Minibinder design against a Flavobacteriales aldolase

The target is 2-dehydro-3-deoxy-phosphogluconate aldolase from Flavobacteriales.

Target sequence: MKQNKIREVLSKHPVIPVVTFHAVEEVAPKMEQLIADGIFCIEITLRTPAAFDCIAEAKRLYGDRCSIGMGTVVSVSQIDKAVQLGIDFMVSPGLNATLAPAFEASGIAFIPGVATPSEIIEGLQFGWDTFKFFPANLFGGLAALKAYGQVFPAVKFCPTGGITEETHPDYLALDNIISVGGSWM

Starting binder sequence: GFDFDDLEGARVIESYSLDRYDSDDGDDTRVKNYSFELEDEDGNKYMLIIAYHRRDEDGDREETLRIILVDEDDNLLFNYEETEYEDDN

Structure prediction before any mutation:
């Protein structure tokens, strides 16, 4: 399966909360709120010193019920930490040739980021067909994704960046969108 | 290219392994991942990853071996991949 079965992971979750934690004690209250709202997925960013501990806590407490993802993955050492933590998926804001073999070798579902046709073409050459469209609001939003659907019919996107509770259904209505990432949740 | 003789005498600082099996309606996958943090005699650090992926689908088997070596700055020093296909085995 392409990208270590990323589409099987994302197809279960039309919305993917992107959350930055500053302390481990924040994890359980946030996860309980998401579950109460019918959301069984989280992408935890690597933007704070506590991030790895928070991901470990989320996986320990909620890994049987929820898909726990690591966001902001930009290095091989972070990919290796994802393997050590046994997380369900990884998200990168971009892609390049250096990270591609490490993502593939990890055995963990992963979604790299693109904004432009050249980046989509590069991802296709790696054998990938599922991408974060990031940051969606700065690179043309719905209009860009409609255009990309005409050019790249086999590609699915997870747009993230500047999407709100009010606007996200418009994205999900497109045939080439598998999930939407956001912070409103 | 990278000369593996430069790793002669390197020591393993830390290692990790993963063995994961997943079966979903006739589509079986196995992932074995081994990672090693290495340090040479000069104190330079590397990460060596050896990964085996197997997928069995509808009587067809695909097996991929990957060997990846990076330095501390994520320079890709070695990247090997070989995939074998077997059907009706």
């Amino acid at each position: 399966m392409k990208q270590n079965k990323i589409r099987e992971v994302l197809s279960k979750h039309p919305v993917i909360p992107v959350v930055t934690f500053h302390a481990v004690e924040e994890v359980a209250p946030k996860m309980e709120q998401l579950i109460a709202d019918g959301i069984f997925c989280i992408e935890i960013t690597l933007r704070t010193p506590a991030a790895f501990d928070c991901i470990a806590e989320a996986k320990r407490l909620y890994g049987d019920r929820c898909s726990i993802g690591m966001g902001t993955v930009v290095s091989v050492s972070q990919i290796d930490k994802a393997v050590q933590l046994g997380i369900d998926f990884m998200v990168s804001p971009g892609l390049n040739a250096t990270l591609a073999p490490a993502f593939e070798a990890s055995g963990i579902a992963f979604i790299p980021g693109v904004a432009t046709p050249s980046e989509i073409i590069e991802g296709l050459q790696f054998g990938w067909d599922t991408f974060k469209f990031f940051p969606a609001n700065l690179f043309g939003g719905l209009a860009a994704l409609k255009a990309y659907g005409q050019v790249f019919p086999a590609v699915k996107f997870c747009p993230t960046g500047g999407i709100t509770e009010e606007t996200h259904p418009d994205y999900l209505a497109l045939d080439n969108i598998i999930s939407v990432g956001g912070s409103w949740m | 290219g990278f000369d593996f003789d430069d790793l002669e005498g390197a020591r393993v600082i830390e290692s990790y392994s993963l063995d994961r099996y997943d079966s979903d309606d006739g589509d079986d996958t196995r992932v074995k991942n081994y990672s090693f943090e290495l340090e040479d005699e000069d104190g330079n650090k590397y990460m060596l990853i050896i990964a085996y992926h197997r997928r069995d689908e509808d009587g067809d088997r695909e097996e991929t071996l990957r060997i990846i070596l990076v330095d501390e700055d994520d320079n890709l020093l070695f990247n090997y991949e070989e995939t074998e296909y077997e059907d009706d085995n």

All structures here are computer models, and every effect on binding is predicted from them rather than measured.

Trial 1 makes Y16L in the binder's first strand, where Y16 rests on target V83 and Q84 and hydrogen bonds to the Q84 backbone. Should Y16L be adopted, the target is predicted to be held far more weakly. The variant has no reliable docked position. Leucine may be too short to cover this helical patch as a ring does.

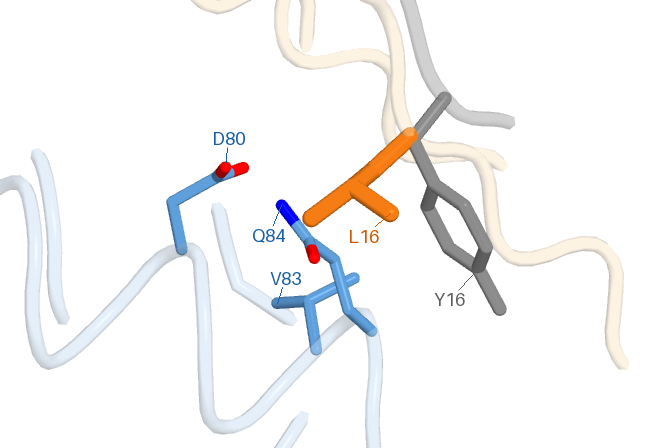
Y16L overlaid on the parent's pose near target D80, V83 and Q84, with the old side chain gray, the new one orange and target residues blue. Only one of the repeated predictions is pictured each time, with dashes for its possible hydrogen bonds; a bond that most other predictions lack is treated as absent in the text.

Trial 2 makes A51L in the third strand, where A51 touches target A105. With A51L, the predicted affinity falls sharply. The model cannot place the binder with confidence. Two alanines allow sheet and helix to come very close, and leucine probably wedges them apart.

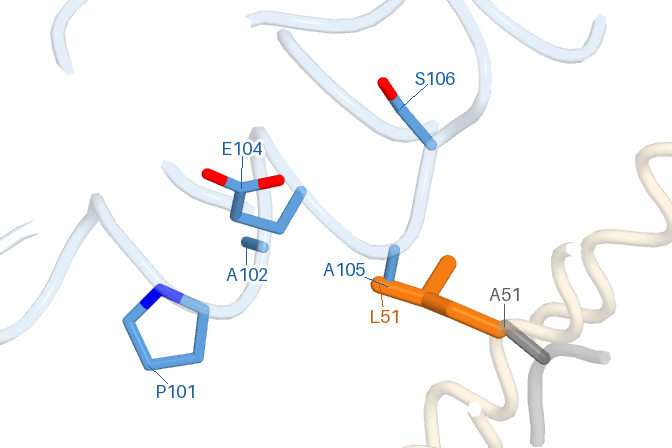
A51L overlaid on the parent's pose near target P101, A102, E104, A105 and S106.

Trial 3 pairs Y16W with D74W. Y16 lies on target V83 and Q84, while the binder's loop residue D74 touches target S75 and V76 and hydrogen bonds to the V76 backbone. Benchmarked against the parent sequence, the variant ranks far lower for predicted binding. No dependable complex emerges. Either tryptophan could be too bulky, and D74W also removes a hydrogen bond acceptor, but their effects cannot be separated.

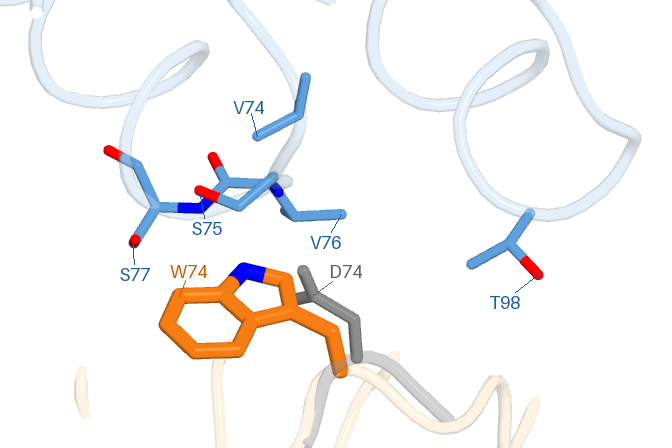
D74W overlaid on the parent's pose near target V74, S75, V76, S77 and T98.

Trial 4 makes N79M in the fifth strand, where N79 sits against target P101. Should N79M be adopted, the expected hold on the target is much weaker. The docking becomes uncertain, leaving no contacts to explain the result. Methionine's long, flexible chain may fit poorly here.

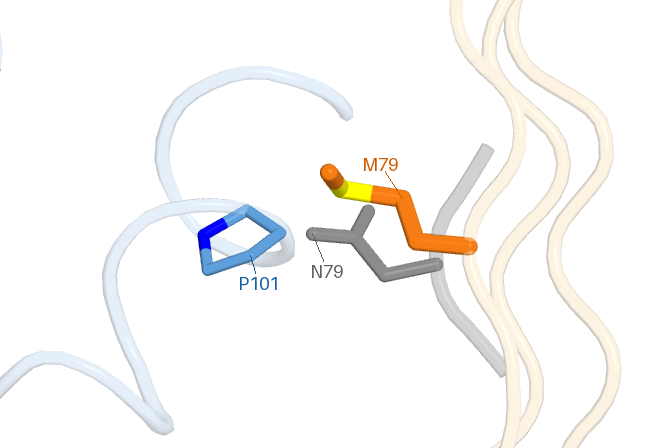
N79M beside target P101.

Trial 5 makes Y16F, removing the hydroxyl from the ring that covers target V83 and Q84 and bonds to the Q84 backbone. With Y16F, the predicted affinity rises, and the mutation joins the parent sequence. F16 keeps the packing without the hydrogen bond, so the ring seems to be what matters. Elsewhere, binder R20 gains a hydrogen bond to the target's G107 backbone and binder D27 a salt bridge with target K5, which may contribute.

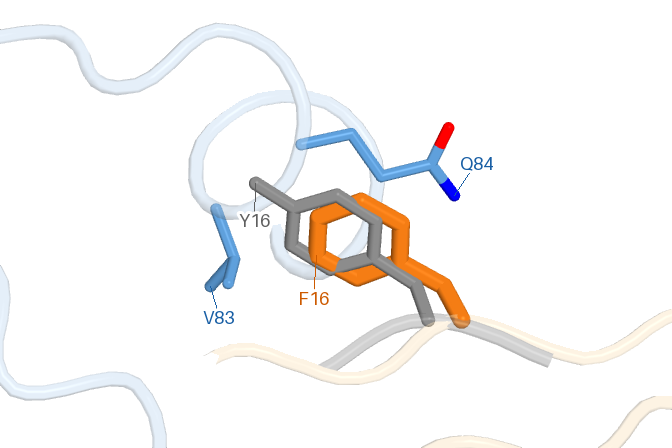
Y16F beside target V83 and Q84.

Trial 6 makes M47L in the third strand, where M47 leans on target D80. Benchmarked against the parent sequence, the M47L variant ranks higher for predicted binding and is carried forward. L47 contacts target V76 and S77 as well as D80, and binder I68 now reaches target A102. The branched side chain probably fits the start of this helix more snugly, with V76 providing a hydrophobic partner.

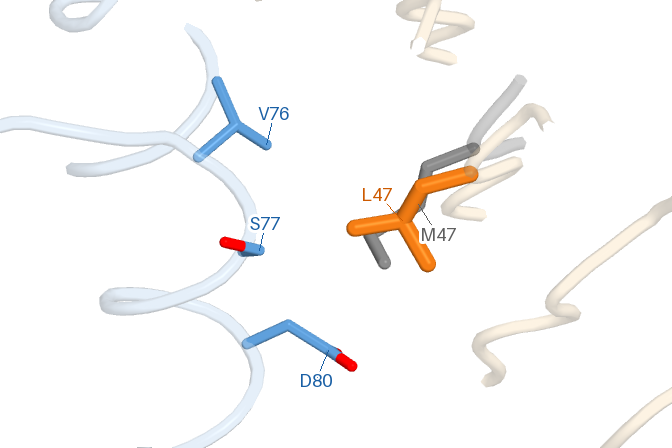
M47L beside target V76, S77 and D80.

Trial 7 makes F16Y, restoring the hydroxyl to the ring on target V83 and Q84. Should F16Y be adopted, the target is predicted to be held about as tightly, so F16 stays. Y16 packs on the same residues without recovering its hydrogen bond. Binder V31 gains contact with target G107, while binder I68 loses target A102. With L47 present either ring serves, suggesting that phenylalanine's earlier advantage depends on context.

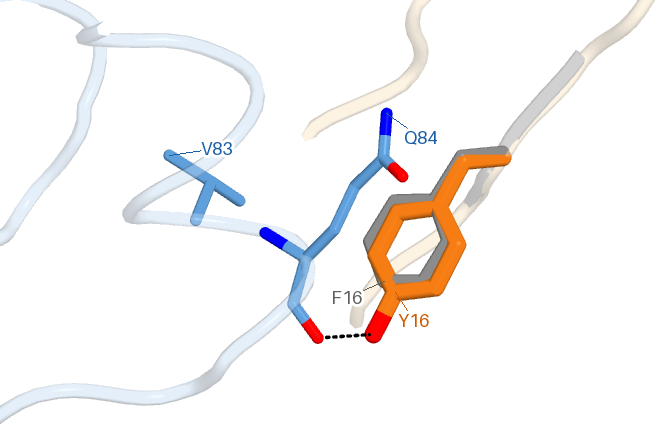
F16Y beside target V83 and Q84.

Trial 8 combines N33L and R66T. N33, in the second strand, touches target V83 and hydrogen bonds to the A105 backbone, while R66, in the fourth, lies along target E104 and A105. With both mutations, the computed affinity drops steeply. L33 keeps V83 but cannot make the hydrogen bond, T66 reaches only A105, and binder A51 loses contact with A105. The grip on this helix end probably loosens, though neither mutation can be singled out.

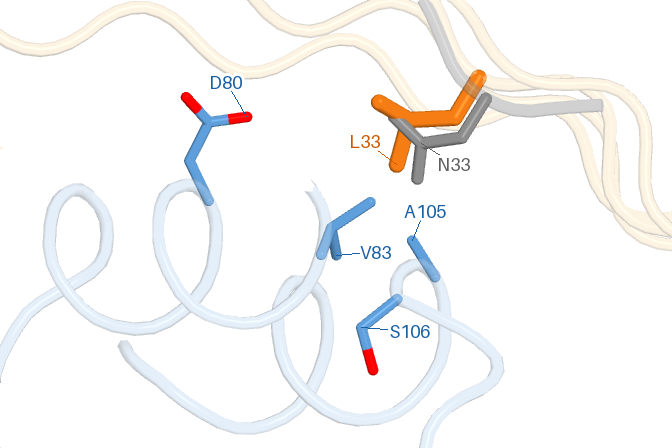
N33L beside target D80, V83, A105 and S106.

Trial 9 makes E81G in the fifth strand, where E81 is near the similarly charged target E104. Benchmarked against the parent sequence, the E81G variant ranks much lower for predicted binding. G81 makes no lasting contact, binder R66 gains target P101, and binder N33 loses target V83. Removing a repulsion should help, but glycine favors strands poorly and may unsettle the sheet.

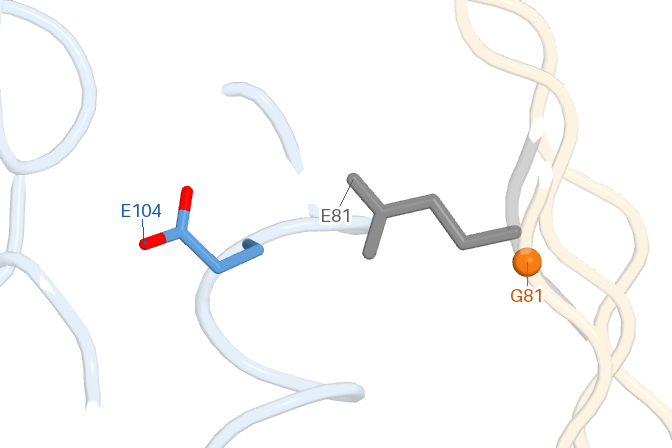
E81G beside target E104.

Trial 10 makes I68M in the fourth strand, where I68 sits on target P101 and A102. Should I68M be adopted, the target is expected to be held far less tightly. M68 touches the same pair, while binder R66 shifts from target E104 to P101. These contacts hardly explain so large a loss. Isoleucine's branching next to the backbone may steady the strand in a way methionine cannot.

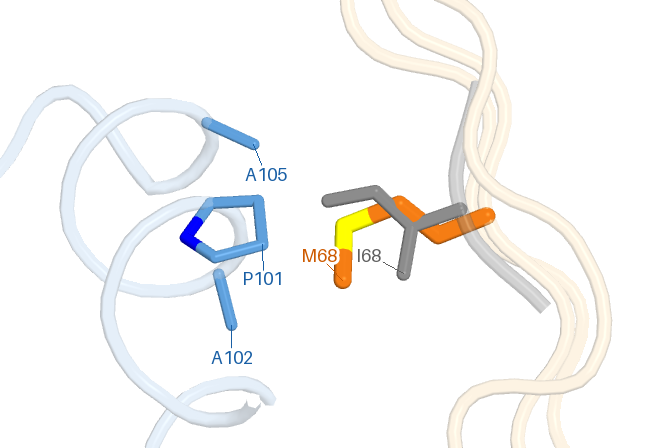
I68M beside target P101, A102 and A105.

Trial 11 makes R66Y, replacing the arginine that runs along target E104 and A105. With R66Y, the modelled affinity rises, and Y66 enters the parent sequence. It touches the same two residues, so a positive charge is not required opposite E104. A flat, rigid ring probably covers this surface better than a mobile arginine.

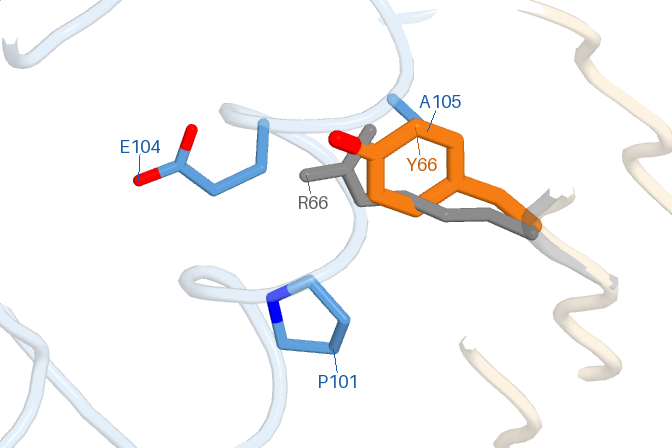
R66Y beside target P101, E104 and A105.

Trial 12 makes R20E in the first strand, where R20 hydrogen bonds to the backbone of target G107. Benchmarked against the parent sequence, the R20E variant ranks far lower for predicted binding. Its placement on the target is unreliable. Glutamate cannot donate a hydrogen bond to a backbone carbonyl, and it adds negative charge to an already acidic binder, so either effect could be responsible.

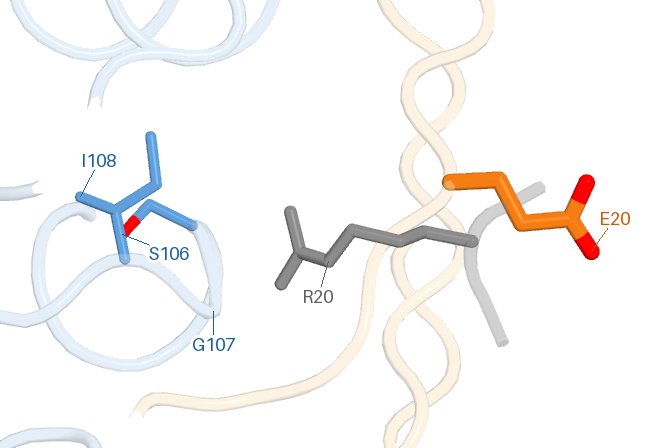
R20E overlaid on the parent's pose near target S106, G107 and I108.

Trial 13 combines V31Q and N79L. V31, in the second strand, only grazes target S106, and N79 rests on target P101. Should both be adopted, the predicted hold on the target is about the same, and neither is kept. Q31 hydrogen bonds to the S106 backbone and L79 stays on P101, but binder R20 loses its bond to target G107 and binder N33 its contact with target V83. Gains and losses may cancel. Leucine's tolerance in this pair suggests that methionine's trouble at 79 is not simply hydrophobicity.

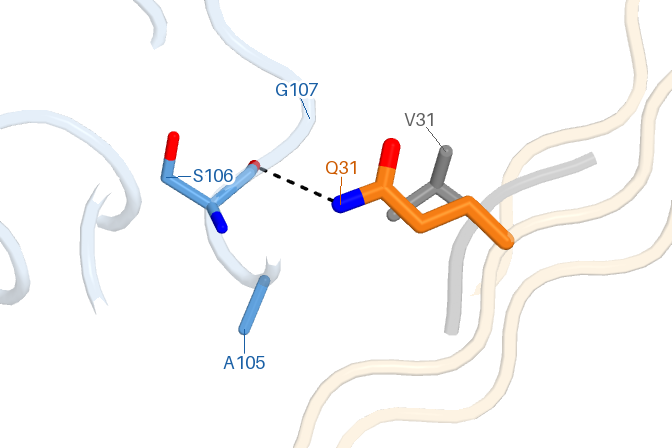
V31Q beside target A105, S106 and G107.

Trial 14 makes A51L on the current parent sequence, where A51 still touches target A105. With A51L, the predicted affinity falls heavily. As in trial 2, the model finds no convincing placement. The intervening mutations apparently open no extra room here.

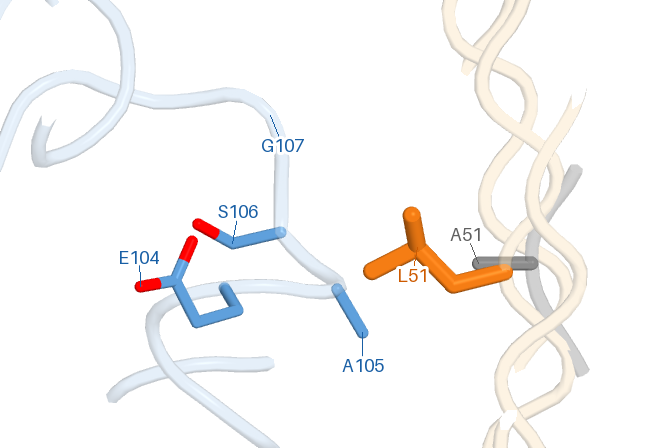
A51L overlaid on the parent's pose near target E104, A105, S106 and G107.

Trial 15 combines N33Y and E37Y in the second strand. N33 touches target V83, and E37 has no consistent partner. Benchmarked against the parent sequence, the variant ranks higher for predicted binding, and both mutations are kept. Each tyrosine hydrogen bonds to target D80, with Y33 also packing on V83 and S106, and Y37 on D80 itself. Binder D27 pairs with target K5, although binder D24 nears the like-charged target E8, and binder L47 and I68 lose target D80 and A102 respectively. Surrounding the D80 carboxylate with hydroxyls probably outweighs these costs, but the credit belongs to the pair.

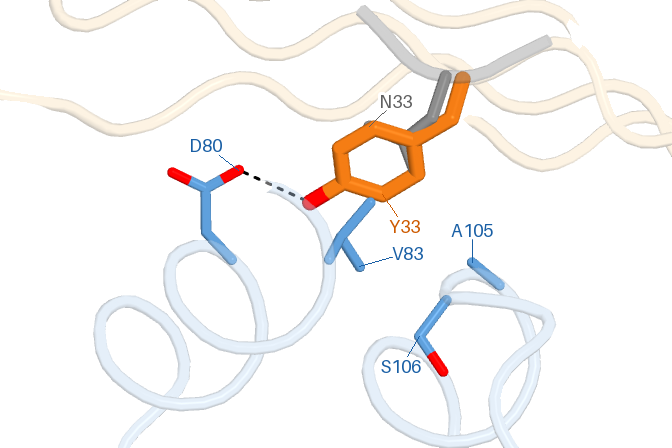
N33Y beside target D80, V83, A105 and S106.

Trial 16 makes I68V, shortening the side chain on target P101. Should I68V be adopted, the target is predicted to be held about equally well, so I68 remains. V68 still touches P101, as binder L76 now does. Valine shares isoleucine's branching, which fits the idea that shape matters more than reach here.

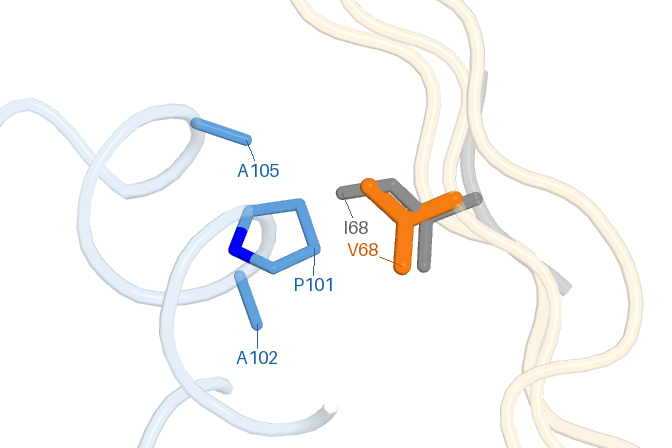
I68V beside target P101, A102 and A105.

The best design comes from trial 15 and carries Y16F, N33Y, E37Y, M47L and R66Y. Its modelled interface is confident, and its predicted binding is far better than that of the starting binder.

Final binder sequence: GFDFDDLEGARVIESFSLDRYDSDDGDDTRVKYYSFYLEDEDGNKYLLIIAYHRRDEDGDREETLYIILVDEDDNLLFNYEETEYEDDN

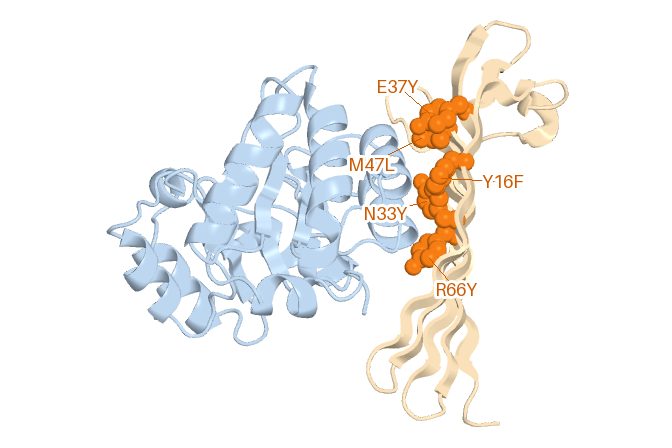
The final complex, with the target pale blue, the binder pale orange and side chains that differ from the start as orange spheres.

The predictions favor a binder sheet laid across two target helices. On the first, V83 and Q84 suit phenylalanine or tyrosine at binder position 16, and V76 and S77 suit leucine at 47. Target D80 suits hydroxyl donors, supplied by the binder's S35 and the tyrosine pair at 33 and 37. On the second helix, target E104 and A105 suit tyrosine at binder position 66, with a small alanine at 51, and P101 suits isoleucine or valine at 68. At the edges, the favored design keeps binder R20, H53 and D74 bonded to the backbones of target G107, A105 and V76 respectively, and binder D27 and E81 paired with target K5 and K2.

The predictions disfavor leucine at binder position 16 or 51, methionine at 68 or 79, glutamate at 20 and glycine at 81. Y16W with D74W and N33L with R66T are also disfavored, though each was tested only as a pair.